Student: The target is a Pvc16 N-terminal domain-containing protein from Burkholderiales, possibly just one domain of it. Its sequence: MASSSVIADVSLTLEAVLTRAFSTLQPGPPVAQVHDLQGAISTAPARMTIFLFEVVEDASVRNRAPLREVAPPNLNLRKPQVPLVLRYLMTPWGGDRATEHQILGRALQTLHDDAILSGPQLLGGLAGTNEAIKLKLAPLTLEEHTRVWHAVQRNYRLSVVYDARVVRIDSDDVTPRPPVVSRTLGTSIGSGA

The starting minibinder, 63 residues long: HDPLDELEPVDRFMYERVIRGLRRVMARLGLGSQEAVEKAVRAYLAHYSPERRERILRVLRED

What site does it cover?

Tutor: The binder's first helix lies along the target strand running from Leu52 to Glu57. Its second helix meets target Ser4, Ser5 and Ile7, and its third reaches target Asp36. All structures and binding effects here come from computational models, not measurements.

Student: The first design is F13P. Binder Phe13 rests against target Phe53, Val148 and Ala151. The edit would impair recognition of the target. True?

Tutor: True, recognition is predicted to suffer. No reliable pose emerges, but proline probably costs both aromatic packing and helix regularity here. The start remains the incumbent, our best design so far.

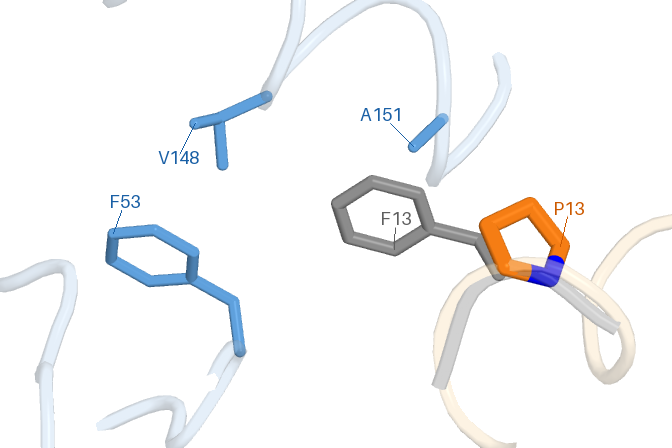
F13P near target Phe53, Val148 and Ala151, with the old side chain gray, the new one orange and target residues blue. These views use one predicted model apiece and draw its polar contacts as dashes; the text counts only contacts that most of the models share.

Student: Binder Val25 touches target Glu57 and Leu84. What does V25N do to the strength of the complex?

Tutor: It weakens the modelled complex. The binder's placement is uncertain, though polar asparagine plausibly suits the target's leucine less than valine does.

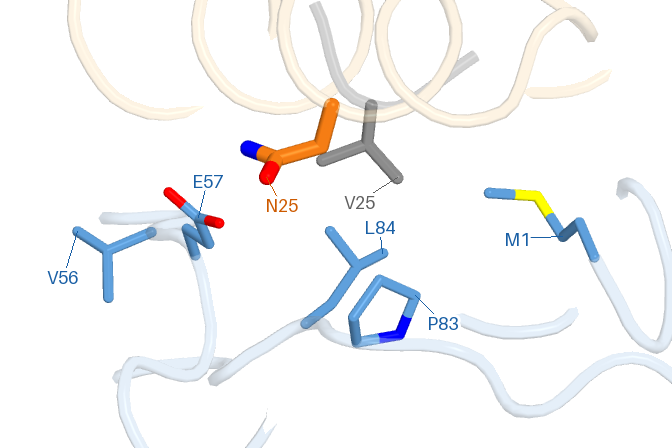
V25N near target Glu57, Pro83 and Leu84.

Student: In the binder's second helix, Lys39 grazes target Ser4, and Tyr44 lies against target Ile7 and Leu52. Briefly, what is the expected effect of K39M/Y44R?

Tutor: Essentially none is expected, so the incumbent stays. Met39 has no lasting contact, while Arg44 packs against target Leu52 and hydrogen-bonds to its backbone. Arginine's long chain may partly replace the ring.

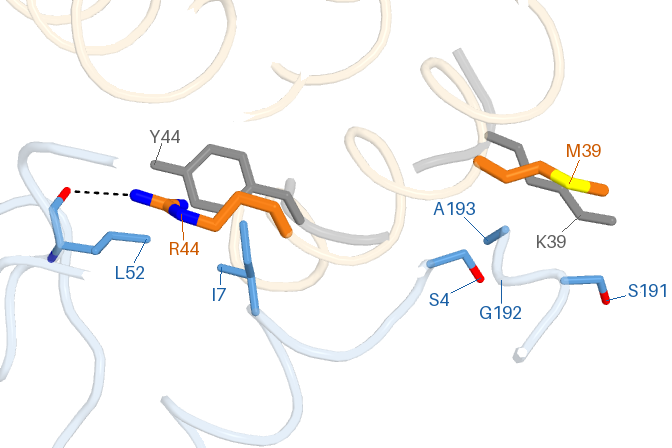
K39M/Y44R near target Ser4, Ile7 and Leu52.

Student: Back to binder Phe13, beside target Phe53, Val148 and Ala151. Does F13L undermine what the incumbent does well?

Tutor: Yes, predicted binding falls, and there is no dependable pose. Leucine is hydrophobic and comfortable in helices, so the ring's size or shape seems to matter.

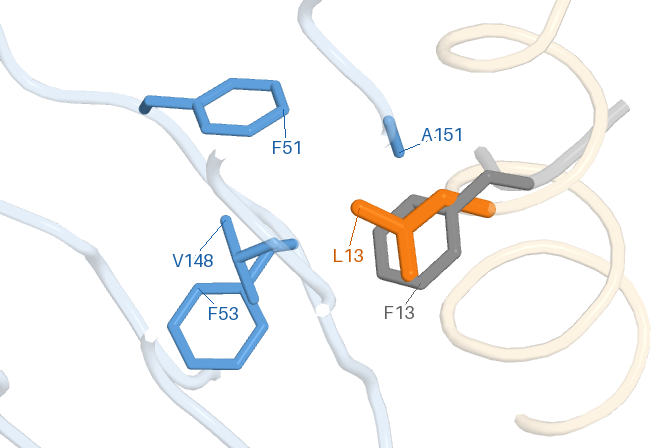
F13L near target Phe53, Val148 and Ala151.

Student: Binder Arg28 forms a salt bridge with target Glu57 but sits near the target's like-charged Arg62. Does R28Y push affinity up or down?

Tutor: Down, by prediction. With no trustworthy pose, the contacts cannot explain why.

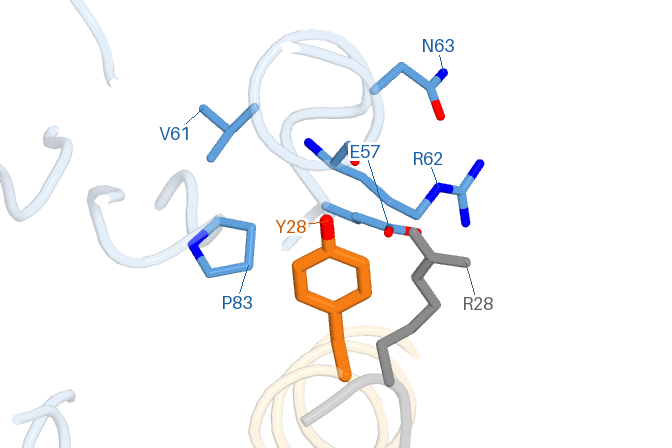
R28Y near target Glu57, Arg62 and Pro83.

Student: Binder Val18 sits on target Leu52 through Val55, and binder Ala43 on target Ser5. V18L/A43M would impair recognition. True?

Tutor: True, modelled recognition is impaired, and the pose is unresolved. Leucine might crowd a snug fit against the strand, but either edit could be responsible.

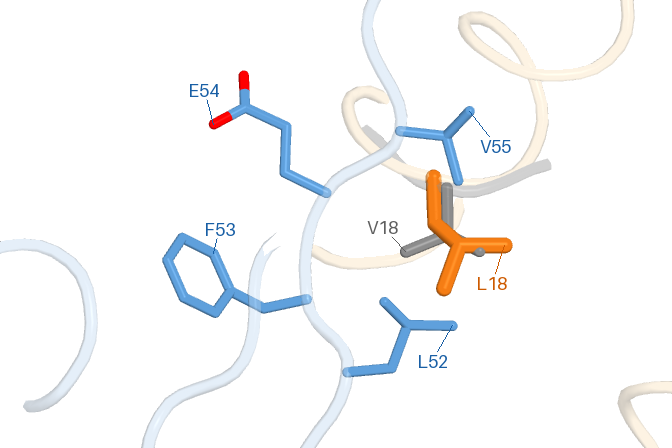
V18L near target Leu52, Phe53, Glu54 and Val55.

Student: Gly21, in the binder's first helix, only brushes target Val55. What does G21P do to the strength of the complex?

Tutor: It strengthens the predicted complex greatly, and this design becomes the incumbent. Pro21 presses against target Val55, and binder His47 gains contact with target His35. Proline often disrupts helices, but here its ring may fill space that glycine leaves empty while stiffening the backbone.

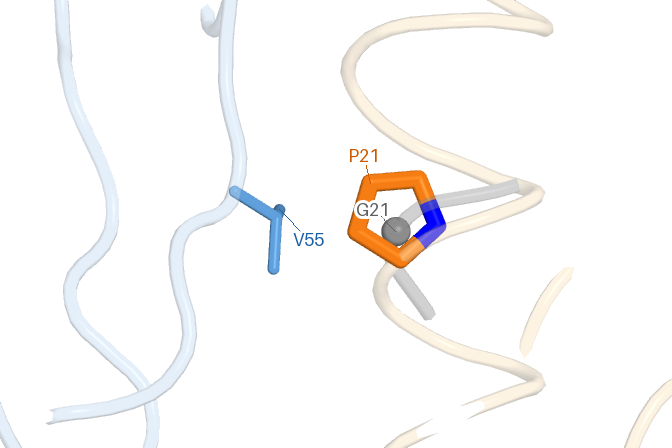
G21P near target Val55.

Student: Binder Phe13 now touches target Ala151, and binder Arg28 pairs with target Glu57. In short, what should F13A/R28M do to binding?

Tutor: It is expected to diminish binding severely, leaving no credible pose. Losing the ring would fit the earlier Phe13 results, although this pair isolates neither edit.

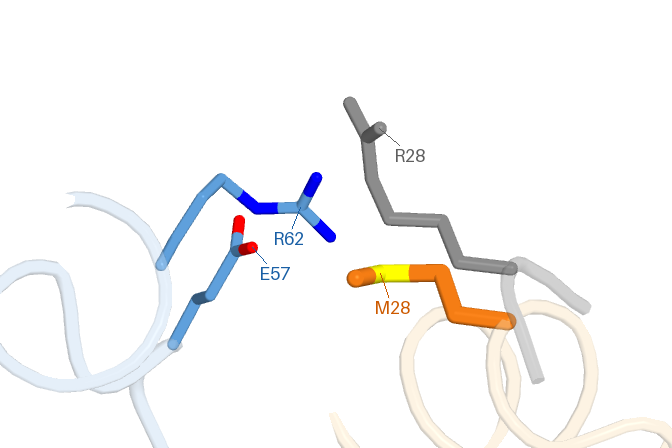
R28M near target Glu57 and Arg62.

Student: In the binder's loops, Leu31 has no stable partner, and His47 touches target Val34 and His35. Does L31E/H47F undermine the incumbent?

Tutor: No, it is predicted to build on it, and both edits carry forward. Glu31 hydrogen-bonds to target Ser3, including its backbone, and Phe47 nestles against target Leu12 and Val34. Binder Phe13 regains target Phe53, while binder Ala43 loses target Ser5. Both new side chains seem chemically matched to their neighbours, so the credit cannot be divided.

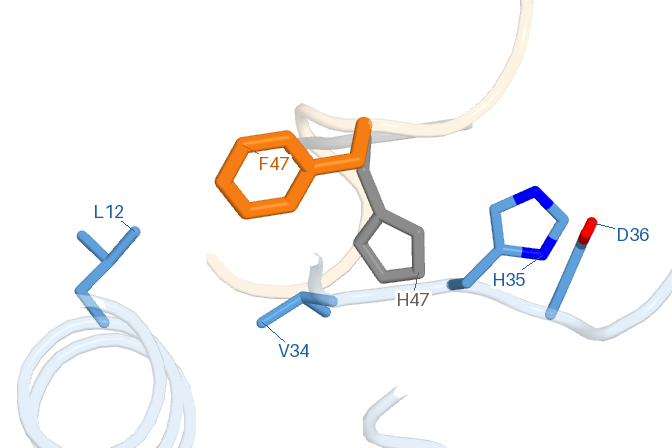
H47F near target Leu12, Val34 and His35.

Student: Binder Ala43 now skims target Ala8, and the binder's loop residue Tyr48 leans on target Asp36. Does A43R/Y48M push affinity up or down?

Tutor: Up, as computed, giving a new incumbent. Arg43 only grazes target Ser4, Ser5 and Ala8, and Met48 hardly reaches target Asp36. Binder Met14, however, gains packing against target Asp36 and Phe51, so the benefit may be indirect, from either edit or both.

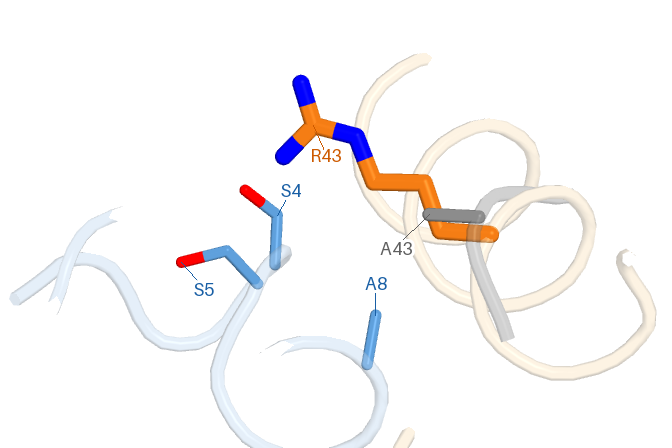
A43R near target Ser4, Ser5 and Ala8.

Student: Binder Tyr44 still contacts target Ile7 and Leu52. Y44F would impair recognition. True?

Tutor: Not true; predicted recognition stays steady, and the incumbent stands. Phe44 keeps both contacts, and binder Arg43 settles against target Ser5. The hydroxyl appears dispensable.

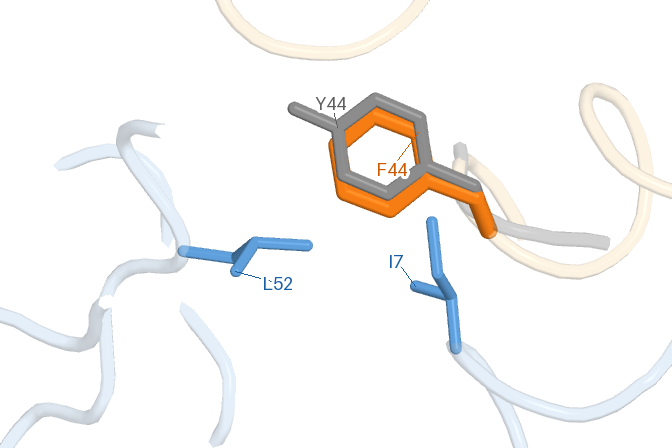
Y44F near target Ile7 and Leu52.

Student: Binder Arg17 makes a salt bridge to target Glu54 and a backbone-to-backbone hydrogen bond with target Val55. What does R17A do to the strength of the complex?

Tutor: Nothing notable is predicted, so it is not adopted. Ala17 retains the backbone bond, and binder Arg28 gains contact with target Arg62. The lost salt bridge apparently contributes little.

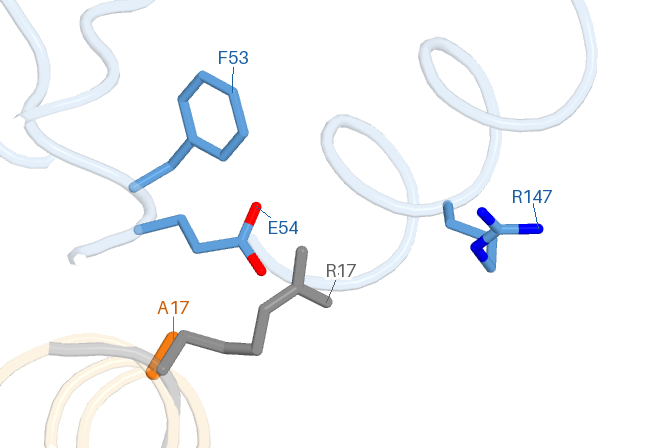
R17A near target Phe53, Glu54 and Arg147.

Student: What effect is expected from Y44N, again replacing the binder ring that lies on target Ile7 and Leu52?

Tutor: It is expected to diminish binding. Asn44 hydrogen-bonds to the target backbone at Ser4, Ile7 and Ala8 and touches Ser5 and Ile7, but loses Leu52. Binder Met14 also leaves target Asp36. Tyrosine, phenylalanine and arginine all reach that leucine, suggesting this packing outweighs extra hydrogen bonds.

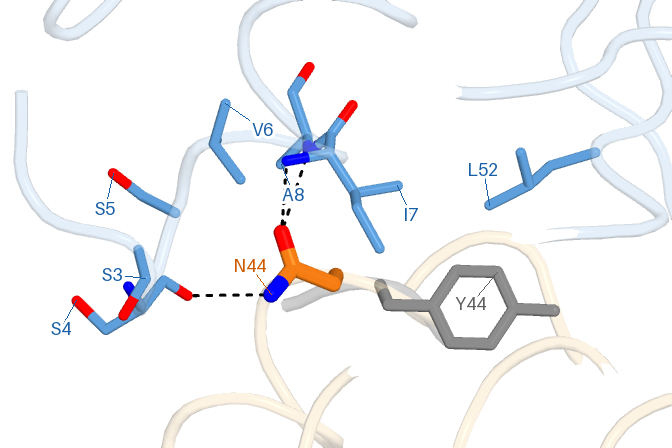
Y44N near target Ser4, Ile7, Ala8 and Leu52.

Student: Binder Arg28 still bridges to target Glu57, close to target Arg62. Does R28A undermine the incumbent?

Tutor: No, it keeps pace in the predictions, without displacing it. Ala28 makes no consistent contact. Perhaps losing an attraction and a repulsion together roughly cancels out.

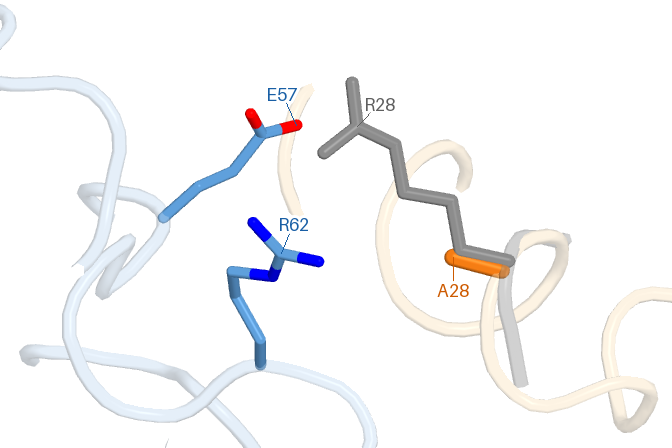
R28A near target Glu57 and Arg62.

Student: Leu29, late in the binder's first helix, touches target Pro83, and Arg52, in its third, forms a salt bridge with target Asp36. Does L29P/R52Q push affinity up or down?

Tutor: Predicted affinity goes far down. Pro29 loses steady contact, and Gln52 makes just a hydrogen bond to target Asp36. Binder Phe13 shifts from target Phe53 to Phe51, and binder Met14 loses its packing, though binder Arg43 gains a salt bridge to target Asp9. Helix distortion, the lost charge pair or both could be responsible.

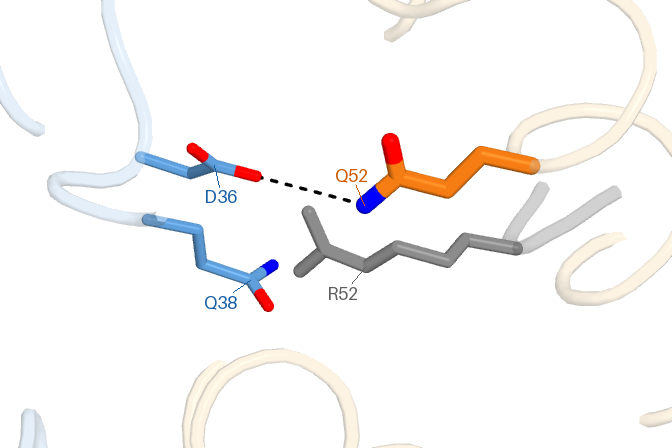
R52Q near target Asp36 and Gln38.

Student: Binder Arg17 and Arg28 pair with target Glu54 and Glu57, respectively. R17N/R28Y would impair recognition. True?

Tutor: Not true; modelled recognition holds steady. Asn17 preserves the backbone bond to target Val55, and Tyr28 rests on target Pro83. R28Y alone hurts the starting design, so its effect seems to depend on the surrounding sequence.

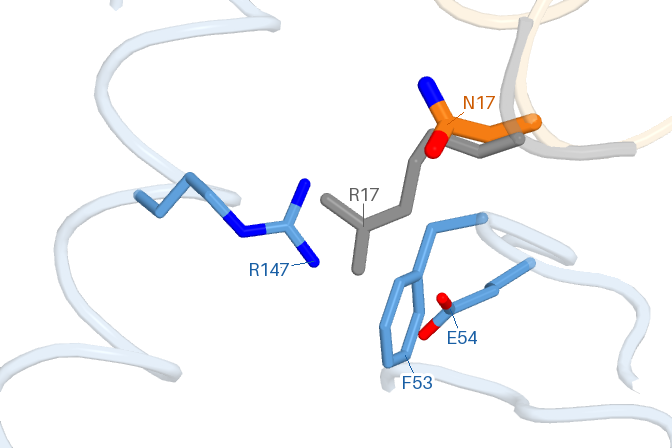
R17N near target Phe53, Glu54 and Arg147.

Student: Which design is best overall?

Tutor: The incumbent carrying G21P/L31E/A43R/H47F/Y48M. It is predicted to bind far better than the start, with a confidently modelled interface. Its sequence: HDPLDELEPVDRFMYERVIRPLRRVMARLGEGSQEAVEKAVRRYLAFMSPERRERILRVLRED

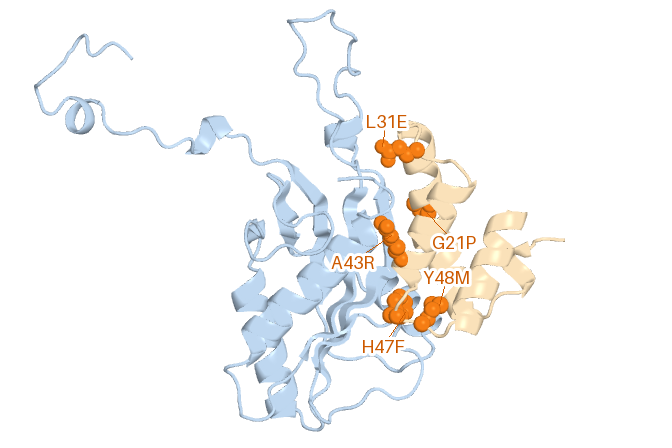
The final complex, with the target pale blue, the binder pale orange and side chains that differ from the start as orange spheres.

Student: What does this target want from a binder?

Tutor: The predictions favor close hydrophobic packing along the target strand from Leu52 to Glu57. On the binder, that means aromatic Phe13, compact Val18 and Val25, proline at 21, and a side chain at 44 long enough to reach target Leu52. Pro21 is the clearest single gain, whereas the case for Val18 rests on a paired edit.

Around that core, they favor binder Glu31, near target Ser3 and Lys79, together with binder Phe47 on target Val34, and binder Arg43 together with Met48. The salt bridges from binder positions 17 and 28 look individually expendable in the improved design, while the backbone bond from 17 persists.

They argue against shrinking binder Phe13, placing asparagine at 25 or 44, or combining proline at 29 with glutamine at 52. Overall, fitting the target's nonpolar surface appears to matter more than simply adding polar contacts.